Side-chain replacements in a nanobody modeled against muramidase

The target was muramidase (phage lysozyme).

Target sequence: MNYGLVSKQDARLYAEAVCDVIGHGKANAAVLLCVETAAAETLLGDYKDPTPTSAGTGLTQVDLGTFEWLRDKYKNSRYAPVLLNQLGIDLSRTVYAELRTSPLMAMLFCRLRYLAVSESIPATREARAAYWKKYYNTSAGKGTPQDYIDKCQRAGVDALFTQ

Starting nanobody, numbered sequentially along the chain: QVQLQESGGGLVQAGGSLRLSCAASGRTSIIYVIGWFRQAPGKEREFVAAIEWSGGSTKYVDSVKGRFTISRDNSKNTVYLEMNSLKPEDTAVYYCGAGLQPPRDYRLLQYAPYWGQGTQVTVSS

Structure prediction before any mutation:
Amino acid sequence: MNYGLVSKQDARLYAEAVCDVIGHGKANAAVLLCVETAAAETLLGDYKDPTPTSAGTGLTQVDLGTFEWLRDKYKNSRYAPVLLNQLGIDLSRTVYAELRTSPLMAMLFCRLRYLAVSESIPATREARAAYWKKYYNTSAGKGTPQDYIDKCQRAGVDALFTQ
Amino acid sequence: QVQLQESGGGLVQAGGSLRLSCAASGRTSIIYVIGWFRQAPGKEREFVAAIEWSGGSTKYVDSVKGRFTISRDNSKNTVYLEMNSLKPEDTAVYYCGAGLQPPRDYRLLQYAPYWGQGTQVTVSS
Repeated sequence: MNYGLVSKQDARLYAEAVCDVIGHGKANAAVLLCVETAAAETLLGDYKDPTPTSAGTGLTQVDLGTFEWLRDKYKNSRYAPVLLNQLGIDLSRTVYAELRTSPLMAMLFCRLRYLAVSESIPATREARAAYWKKYYNTSAGKGTPQDYIDKCQRAGVDALFTQ
Repeated sequence: QVQLQESGGGLVQAGGSLRLSCAASGRTSIIYVIGWFRQAPGKEREFVAAIEWSGGSTKYVDSVKGRFTISRDNSKNTVYLEMNSLKPEDTAVYYCGAGLQPPRDYRLLQYAPYWGQGTQVTVSS
């Protein structure tokens, strides 16, 4: 497994740790969305993009521009002291390279990307696939909503939530 | 999600030795680093030593360098703090904590999300 993820089950735990600070959304949808996004981007760490021109890095493939924007947006927010006190993360001192090797940091910036979206996180995987395409992958990205759904199935996301 | 249990504390004469253990259980694969901290009565909790979970890289506060050794058992989810040449100023409750990401400053491990209950070390003069 790539990007510091030892087990796919751990992806849920990292997402939960982040969402405990930032928010879970209705019916835990934020945890689902972050785990599904990691599946869509990297098959939960089974796929490492070998291309030197890859825009993103880490488990959730956040790019440098997005990282810097989110860090600057939230470093003085009400979340900053909670991230420090509950996870030991000083948001103002984070560096982009950490996303490559830390699943916690990759999930944090994935969650922060969706926090910046005013629309609520949808309840179904099909609606979340469109939401991911619109706000995360965007029109510039190569993925489709169907790719998101297929990669969630290939990565075994449902098994992580059915205890 | 991760549980930590310290053991090995006790009463020892100055110049003596103790070995503390920090046993981790639960989802230990998410642990990046284990750190030891200590707190004497009326004082702030202070960093003692840390070890990275997979790489084995170590850090120590200057006051314990050469006397304390932090290590991990490759076959177990246990971190050890071997304390030699103990001094009365080493008297404290020792806590282990587990961080989920590499810290930029090992003192930030004081804010780690998982902690043990602590074990008392008393060094008599």

All structures were computed, and the binding outcomes drawn from them were predictions, not measurements.

The first mutant, R27N/P113I, changed CDR1 and CDR3 of the binder. The starting design had no reliable pose, so its contacts were unknown. In summary, the pair was a predicted setback. The mutant could not be placed reliably either, and the starting design was kept.

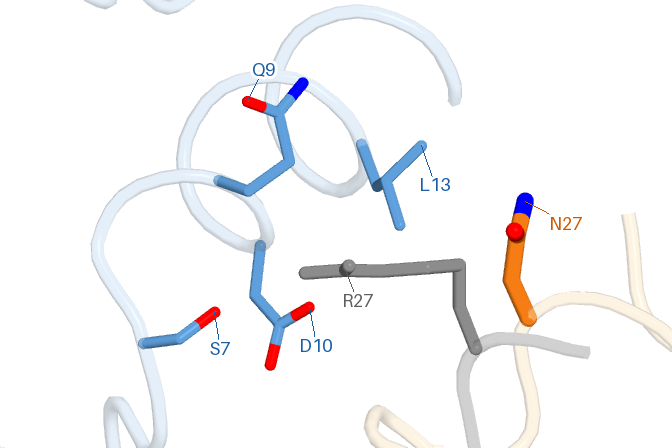
R27N near target Gln9, Asp10 and Leu13, with the old side chain gray, the new one orange and target residues blue. Here and below, any dashes link polar atoms that lie close in one sampled model; the description keeps to bonds found in a majority of the models.

I30L/Y32K exchanged one aliphatic CDR1 residue for another and replaced a nearby aromatic ring with a positive charge. Predicted affinity was lower than for the starting design. No dependable pose emerged to explain the loss.

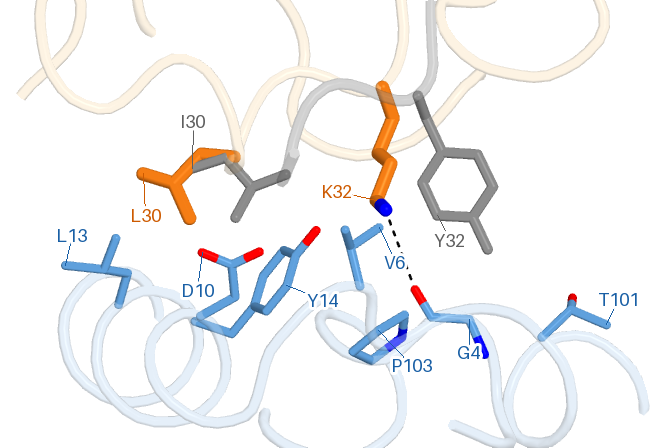
I30L/Y32K near target Gly4, Val6, Asp10, Leu13 and Tyr14.

R104Y/P113N removed a positive charge and a rigid proline from CDR3. On the starting binder, these replacements brought computed binding down. The placement remained uncertain, as did the cause.

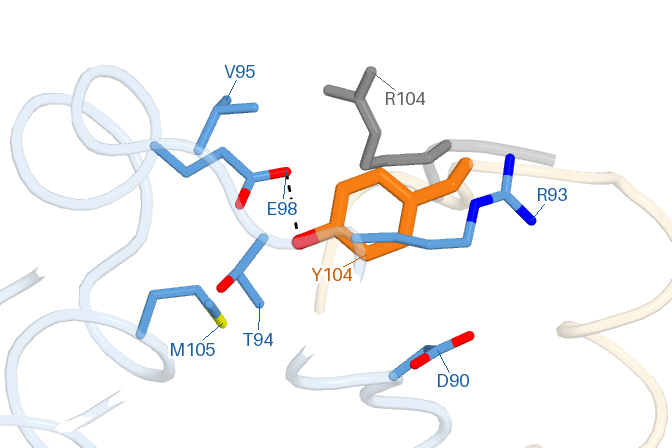
R104Y near target Arg93, Val95 and Glu98.

S29E/Q101T added an acid to CDR1 and shortened a polar side chain in CDR3. Under these replacements, modeled affinity moved downward. There were again no trustworthy contacts to interpret, and the starting sequence remained the best design so far.

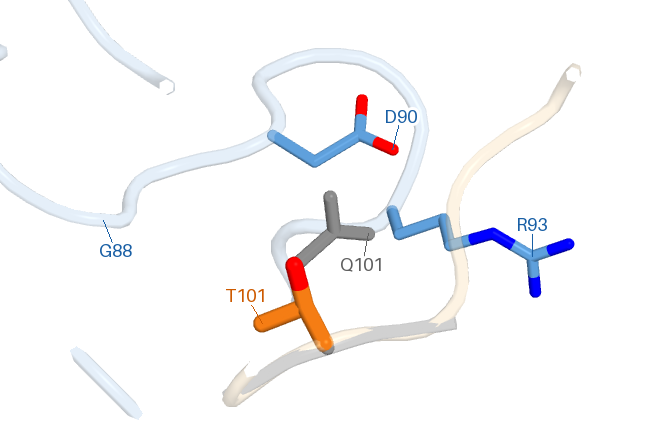
Q101T near target Gly88, Asp90 and Arg93, with the old binder laid onto the new pose.

E52R/S54R put two arginines into CDR2, replacing a glutamate and a serine of unknown contacts. This mutant was expected to bind more tightly than the starting design and became the best design so far. It adopted a credible pose, although binder Arg52 made no consistent contact and Arg54 only grazed target Val6. The shift in charge may have helped, but direct contacts did not explain the gain.

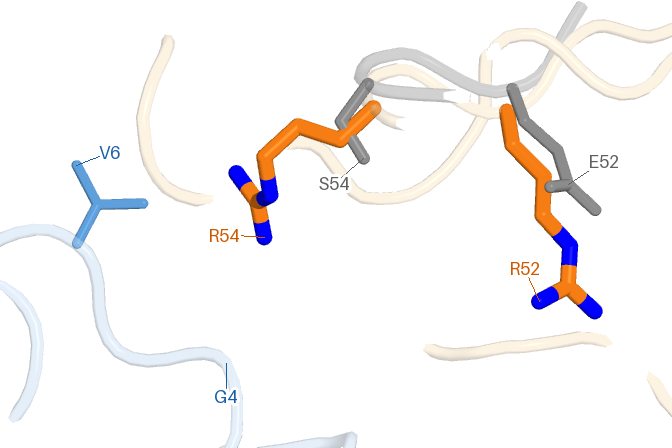
E52R/S54R with target Gly4 and Val6.

L100I/Q101T was made on this new background. Binder Leu100 had brushed target Tyr14, Ser102 and Leu104, while binder Gln101 had hydrogen-bonded to the backbone of target Gly88 and rested against Ile89, Leu104 and Met105. Predicted binding went down sharply, and the pair was dropped. The pose became uncertain, perhaps because adjacent beta-branched residues distorted CDR3.

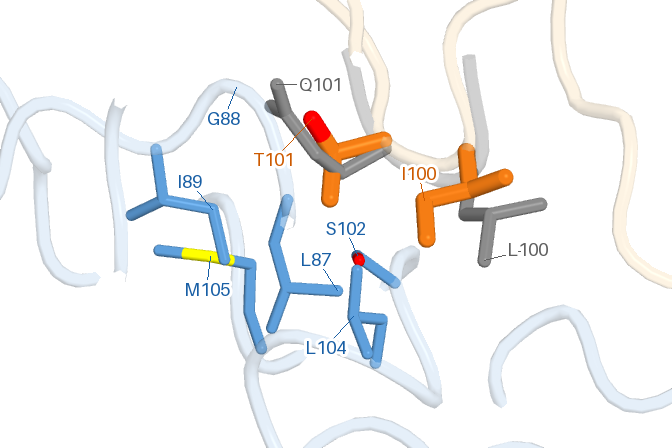
L100I/Q101T near target Gly88, Ile89, Leu104 and Met105.

Q101Y/P102N replaced the same glutamine along with binder Pro102, which had lain against target Ser102. Overall, this was a large predicted improvement, and the mutant became the best design so far. Binder Tyr101 kept the hydrogen bond to target Gly88 and packed against Gly88, Ile89 and Met105, while binder Asn102 only skimmed target Glu98. Elsewhere, binder Tyr32 gained a hydrogen bond to the backbone of target Gly4, and binder Arg104 lost its salt bridge with target Glu98. The ring may have suited this largely nonpolar patch, or removing proline may have relaxed the loop; the two effects were not separated.

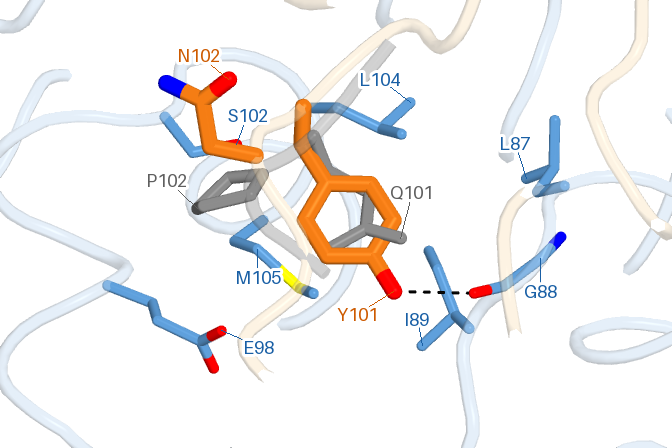
Q101Y/P102N near target Gly88, Ile89, Glu98, Ser102 and Met105.

R54K/Y101D altered the binder arginine beside target Val6 and the tyrosine lying on target Gly88, Ile89 and Met105. Predicted affinity was far lower than for the best design so far. No reliable pose remained. Since lysine preserved the charge at position 54, a carboxylate facing nonpolar side chains seemed the likelier cause.

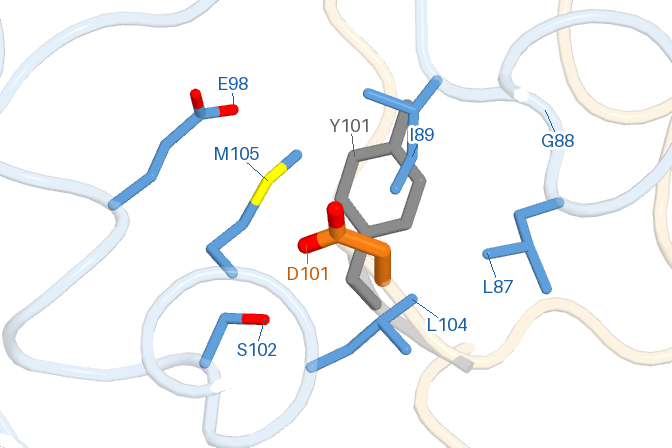
Y101D laid onto the earlier design's pose, near target Gly88, Ile89 and Met105.

R54S/Y101H addressed the same contacts, restoring the original serine and introducing a smaller ring. With this pair on the binder, computed binding was down substantially. Binder His101 kept the tyrosine's contacts and added target Leu104, and binder Arg104 regained its salt bridge with target Glu98. However, binder Ile30 lost its packing against target Leu13, and binder Tyr32 its bond to target Gly4, suggesting that CDR1 was less well seated.

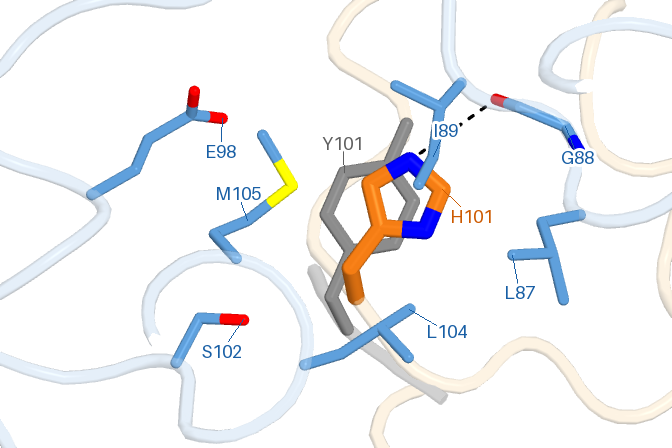
Y101H near target Gly88, Ile89, Leu104 and Met105.

R27F/L108Q replaced binder Arg27, which had formed a salt bridge with target Asp10 and leaned on Leu13, and binder Leu108, which had contacted target Asp90. Under these replacements, modeled affinity moved steeply downward. The binder could no longer be placed with confidence, possibly in part because phenylalanine could not pair with the acid.

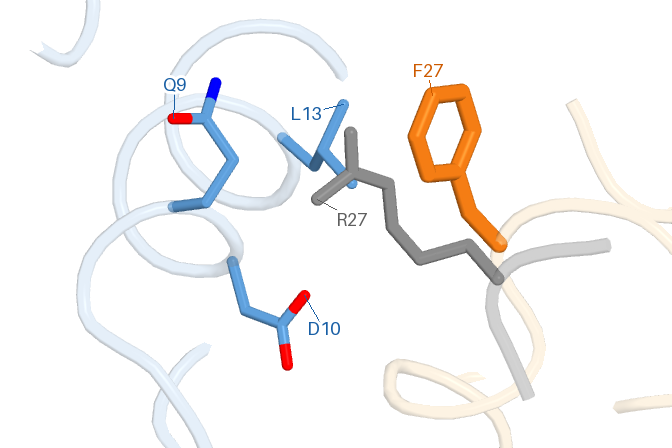
R27F near target Gln9, Asp10 and Leu13.

L100K/Y111T changed binder Leu100, in light contact with target Tyr14, Leu87 and Leu104, and binder Tyr111, which had covered target Leu84 and Asn85. The mutant was expected to bind far more weakly than the best design so far. Its pose was unresolved. A charge in nonpolar surroundings and the loss of a broad ring were both plausible causes.

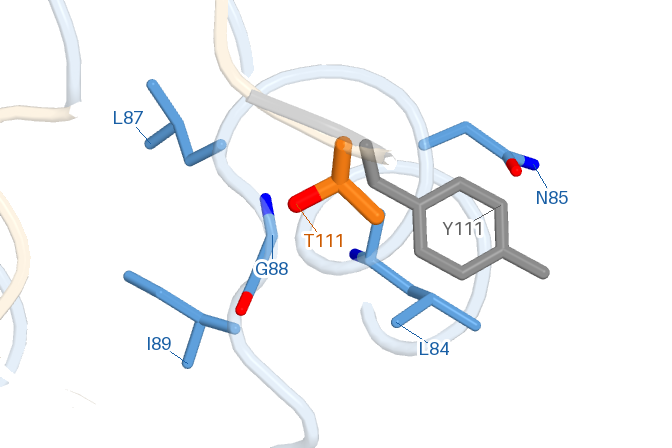
Y111T laid onto the earlier design's pose, near target Leu84 and Asn85.

Y101M/Y111T replaced two binder tyrosines, one on target Gly88, Ile89 and Met105 and the other on target Leu84 and Asn85. Predicted binding went down greatly. No convincing pose was found, suggesting that one or both tyrosines supplied something that flexible methionine or short threonine could not.

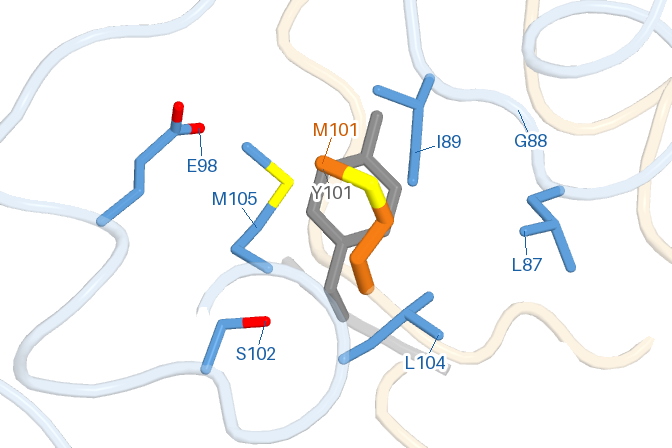
Y101M near target Gly88, Ile89 and Met105.

R104Y/Y111L exchanged binder Arg104, which had rested on target Val95, and the tyrosine over target Leu84 and Asn85. The net prediction was a large setback. With the placement uncertain, the loss could not be assigned, though nonpolar character alone may have been insufficient at binder position 111.

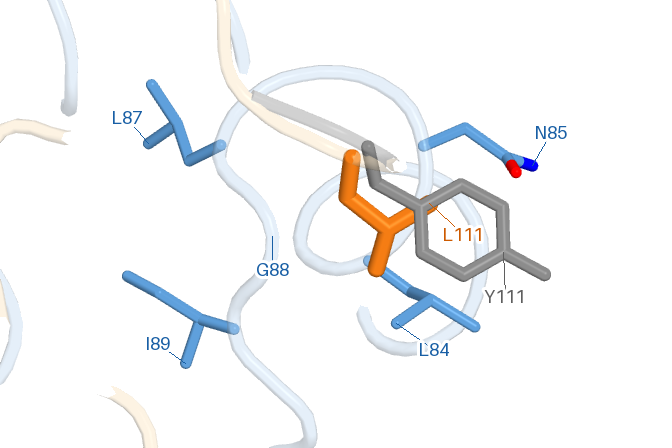
Y111L laid onto the earlier design's pose, near target Leu84 and Asn85.

R27L/L100Q replaced the binder arginine paired with target Asp10 and the leucine bordering target Tyr14, Leu87 and Leu104. Computed affinity was much lower than for the best design so far. The mutant lacked a settled pose, consistent with a need for the salt bridge, a nonpolar residue at binder position 100, or both.

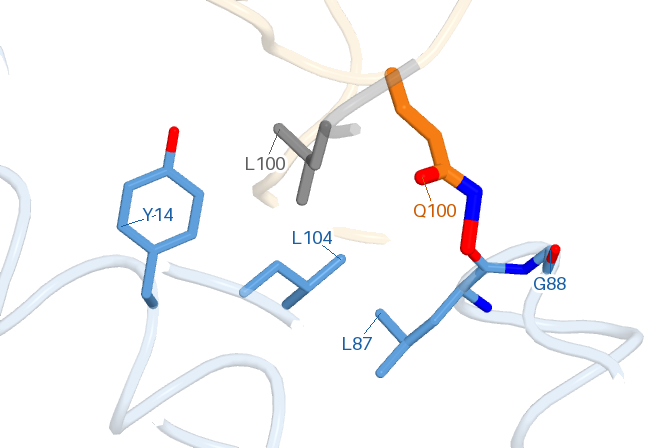
L100Q near target Tyr14, Leu87 and Leu104.

Y101H/L108A shrank the binder ring on target Gly88, Ile89 and Met105 and trimmed the leucine against target Asp90. These binder replacements sent predicted binding far down. Binder His101 retained only packing against target Ile89, and binder Ala108 scarcely reached target Gly88, although binder Arg27 gained contact with target Gln9. Sparser CDR3 packing and the missing hydrogen bond probably outweighed that addition.

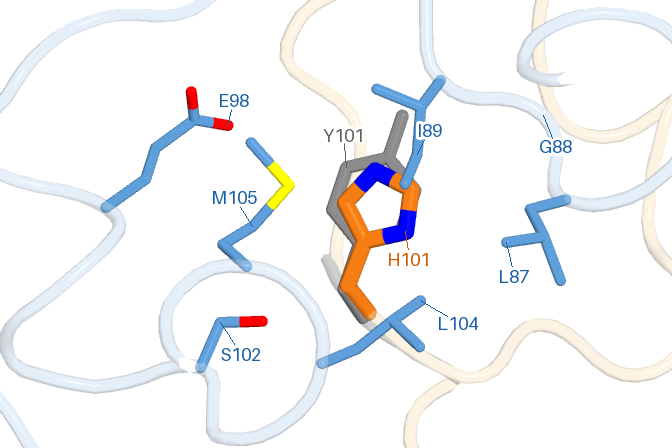
Y101H with target Leu87, Gly88, Ile89 and Met105.

Y101F/Y111I removed the hydroxyl from the binder tyrosine at target Gly88 and substituted isoleucine for the one at target Leu84 and Asn85. Under this pair, modeled affinity moved markedly downward. No dependable pose was obtained. The hydroxyl may have mattered, but the replacement of binder Tyr111 could equally have been responsible.

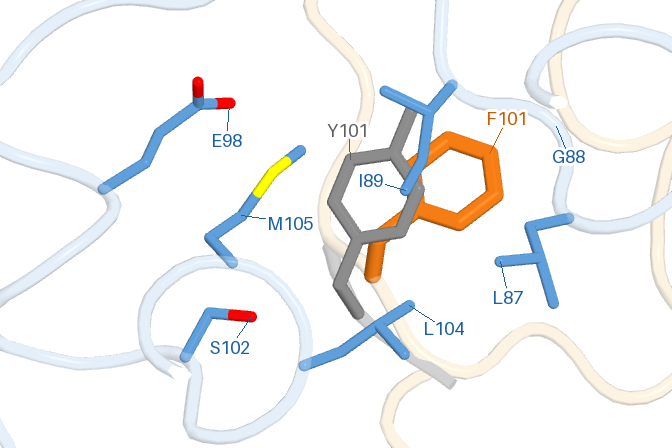
Y101F laid onto the earlier design's pose, near target Gly88, Ile89 and Met105.

Y101L/D105E made the binder residue at target Gly88 aliphatic and lengthened binder Asp105, which had formed a salt bridge with target Arg93. The mutant was expected to bind much more weakly than the best design so far. Its contacts could not be established. Leucine may have fitted the patch poorly, or the longer acid may have misaligned the salt bridge.

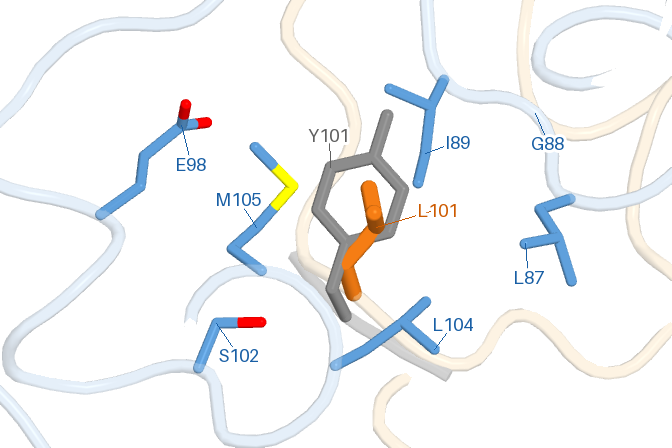
Y101L near target Gly88, Ile89 and Met105.

R104Q/P113T replaced binder Arg104, lying against target Val95, and binder Pro113, in marginal contact with target Gln86. Predicted binding went down considerably. Binder Thr113 formed a hydrogen bond to the backbone of target Gln86, but binder Gln104 had no persistent partner. The new bond apparently did not offset the loss of arginine's packing and charge, or of proline's rigidity.

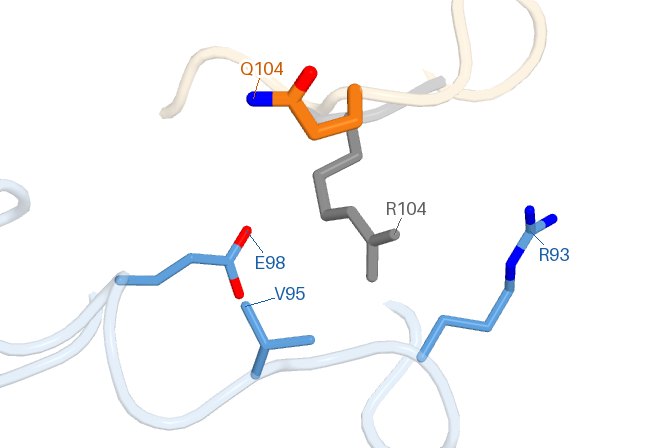
R104Q near target Arg93, Val95 and Glu98.

The best design overall carried E52R/S54R/Q101Y/P102N. It had a confidently modeled interface and was predicted to bind far better than the starting nanobody.

Final sequence: QVQLQESGGGLVQAGGSLRLSCAASGRTSIIYVIGWFRQAPGKEREFVAAIRWRGGSTKYVDSVKGRFTISRDNSKNTVYLEMNSLKPEDTAVYYCGAGLYNPRDYRLLQYAPYWGQGTQVTVSS

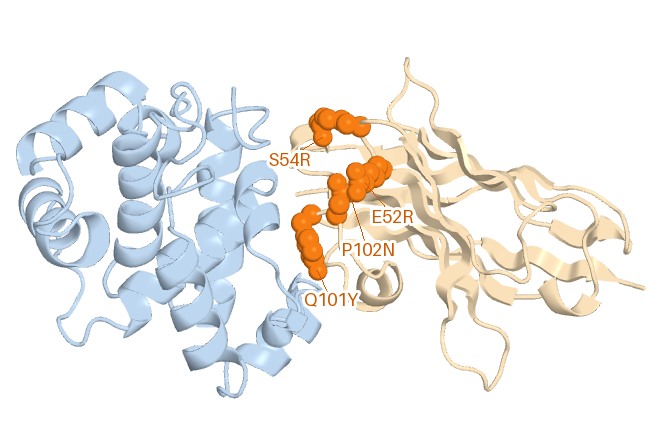
The final complex, with the target pale blue, the binder pale orange and the E52R/S54R/Q101Y/P102N side chains as orange spheres.

The predictions favored a binder that engaged this target through both CDR1 and CDR3. In CDR3, they favored a tyrosine at 101 to hydrogen-bond to target Gly88 and cover Ile89 and Met105, and another at 111 over target Leu84 and Asn85. Around these, binder Asp105 paired with target Arg93, while the bulky binder side chains Arg104 and Leu108 lay on target Val95 and Asp90, respectively. In CDR1, the favored arrangement set positive Arg27 and small, polar Ser29 against target Asp10, nonpolar Ile30 against target Leu13 and Tyr14, and Tyr32 in a hydrogen bond with target Gly4. Binder Arg52, Arg54 and Asn102 arrived in favorable pairs despite making little or no direct contact.

The predictions disfavored mutants that removed binder Arg27 or Arg104, shortened Leu108, put a polar or charged residue at 100, or replaced Tyr101 or Tyr111, even with a similar side chain. Because every mutant carried two replacements, these preferences for individual positions remained inferences.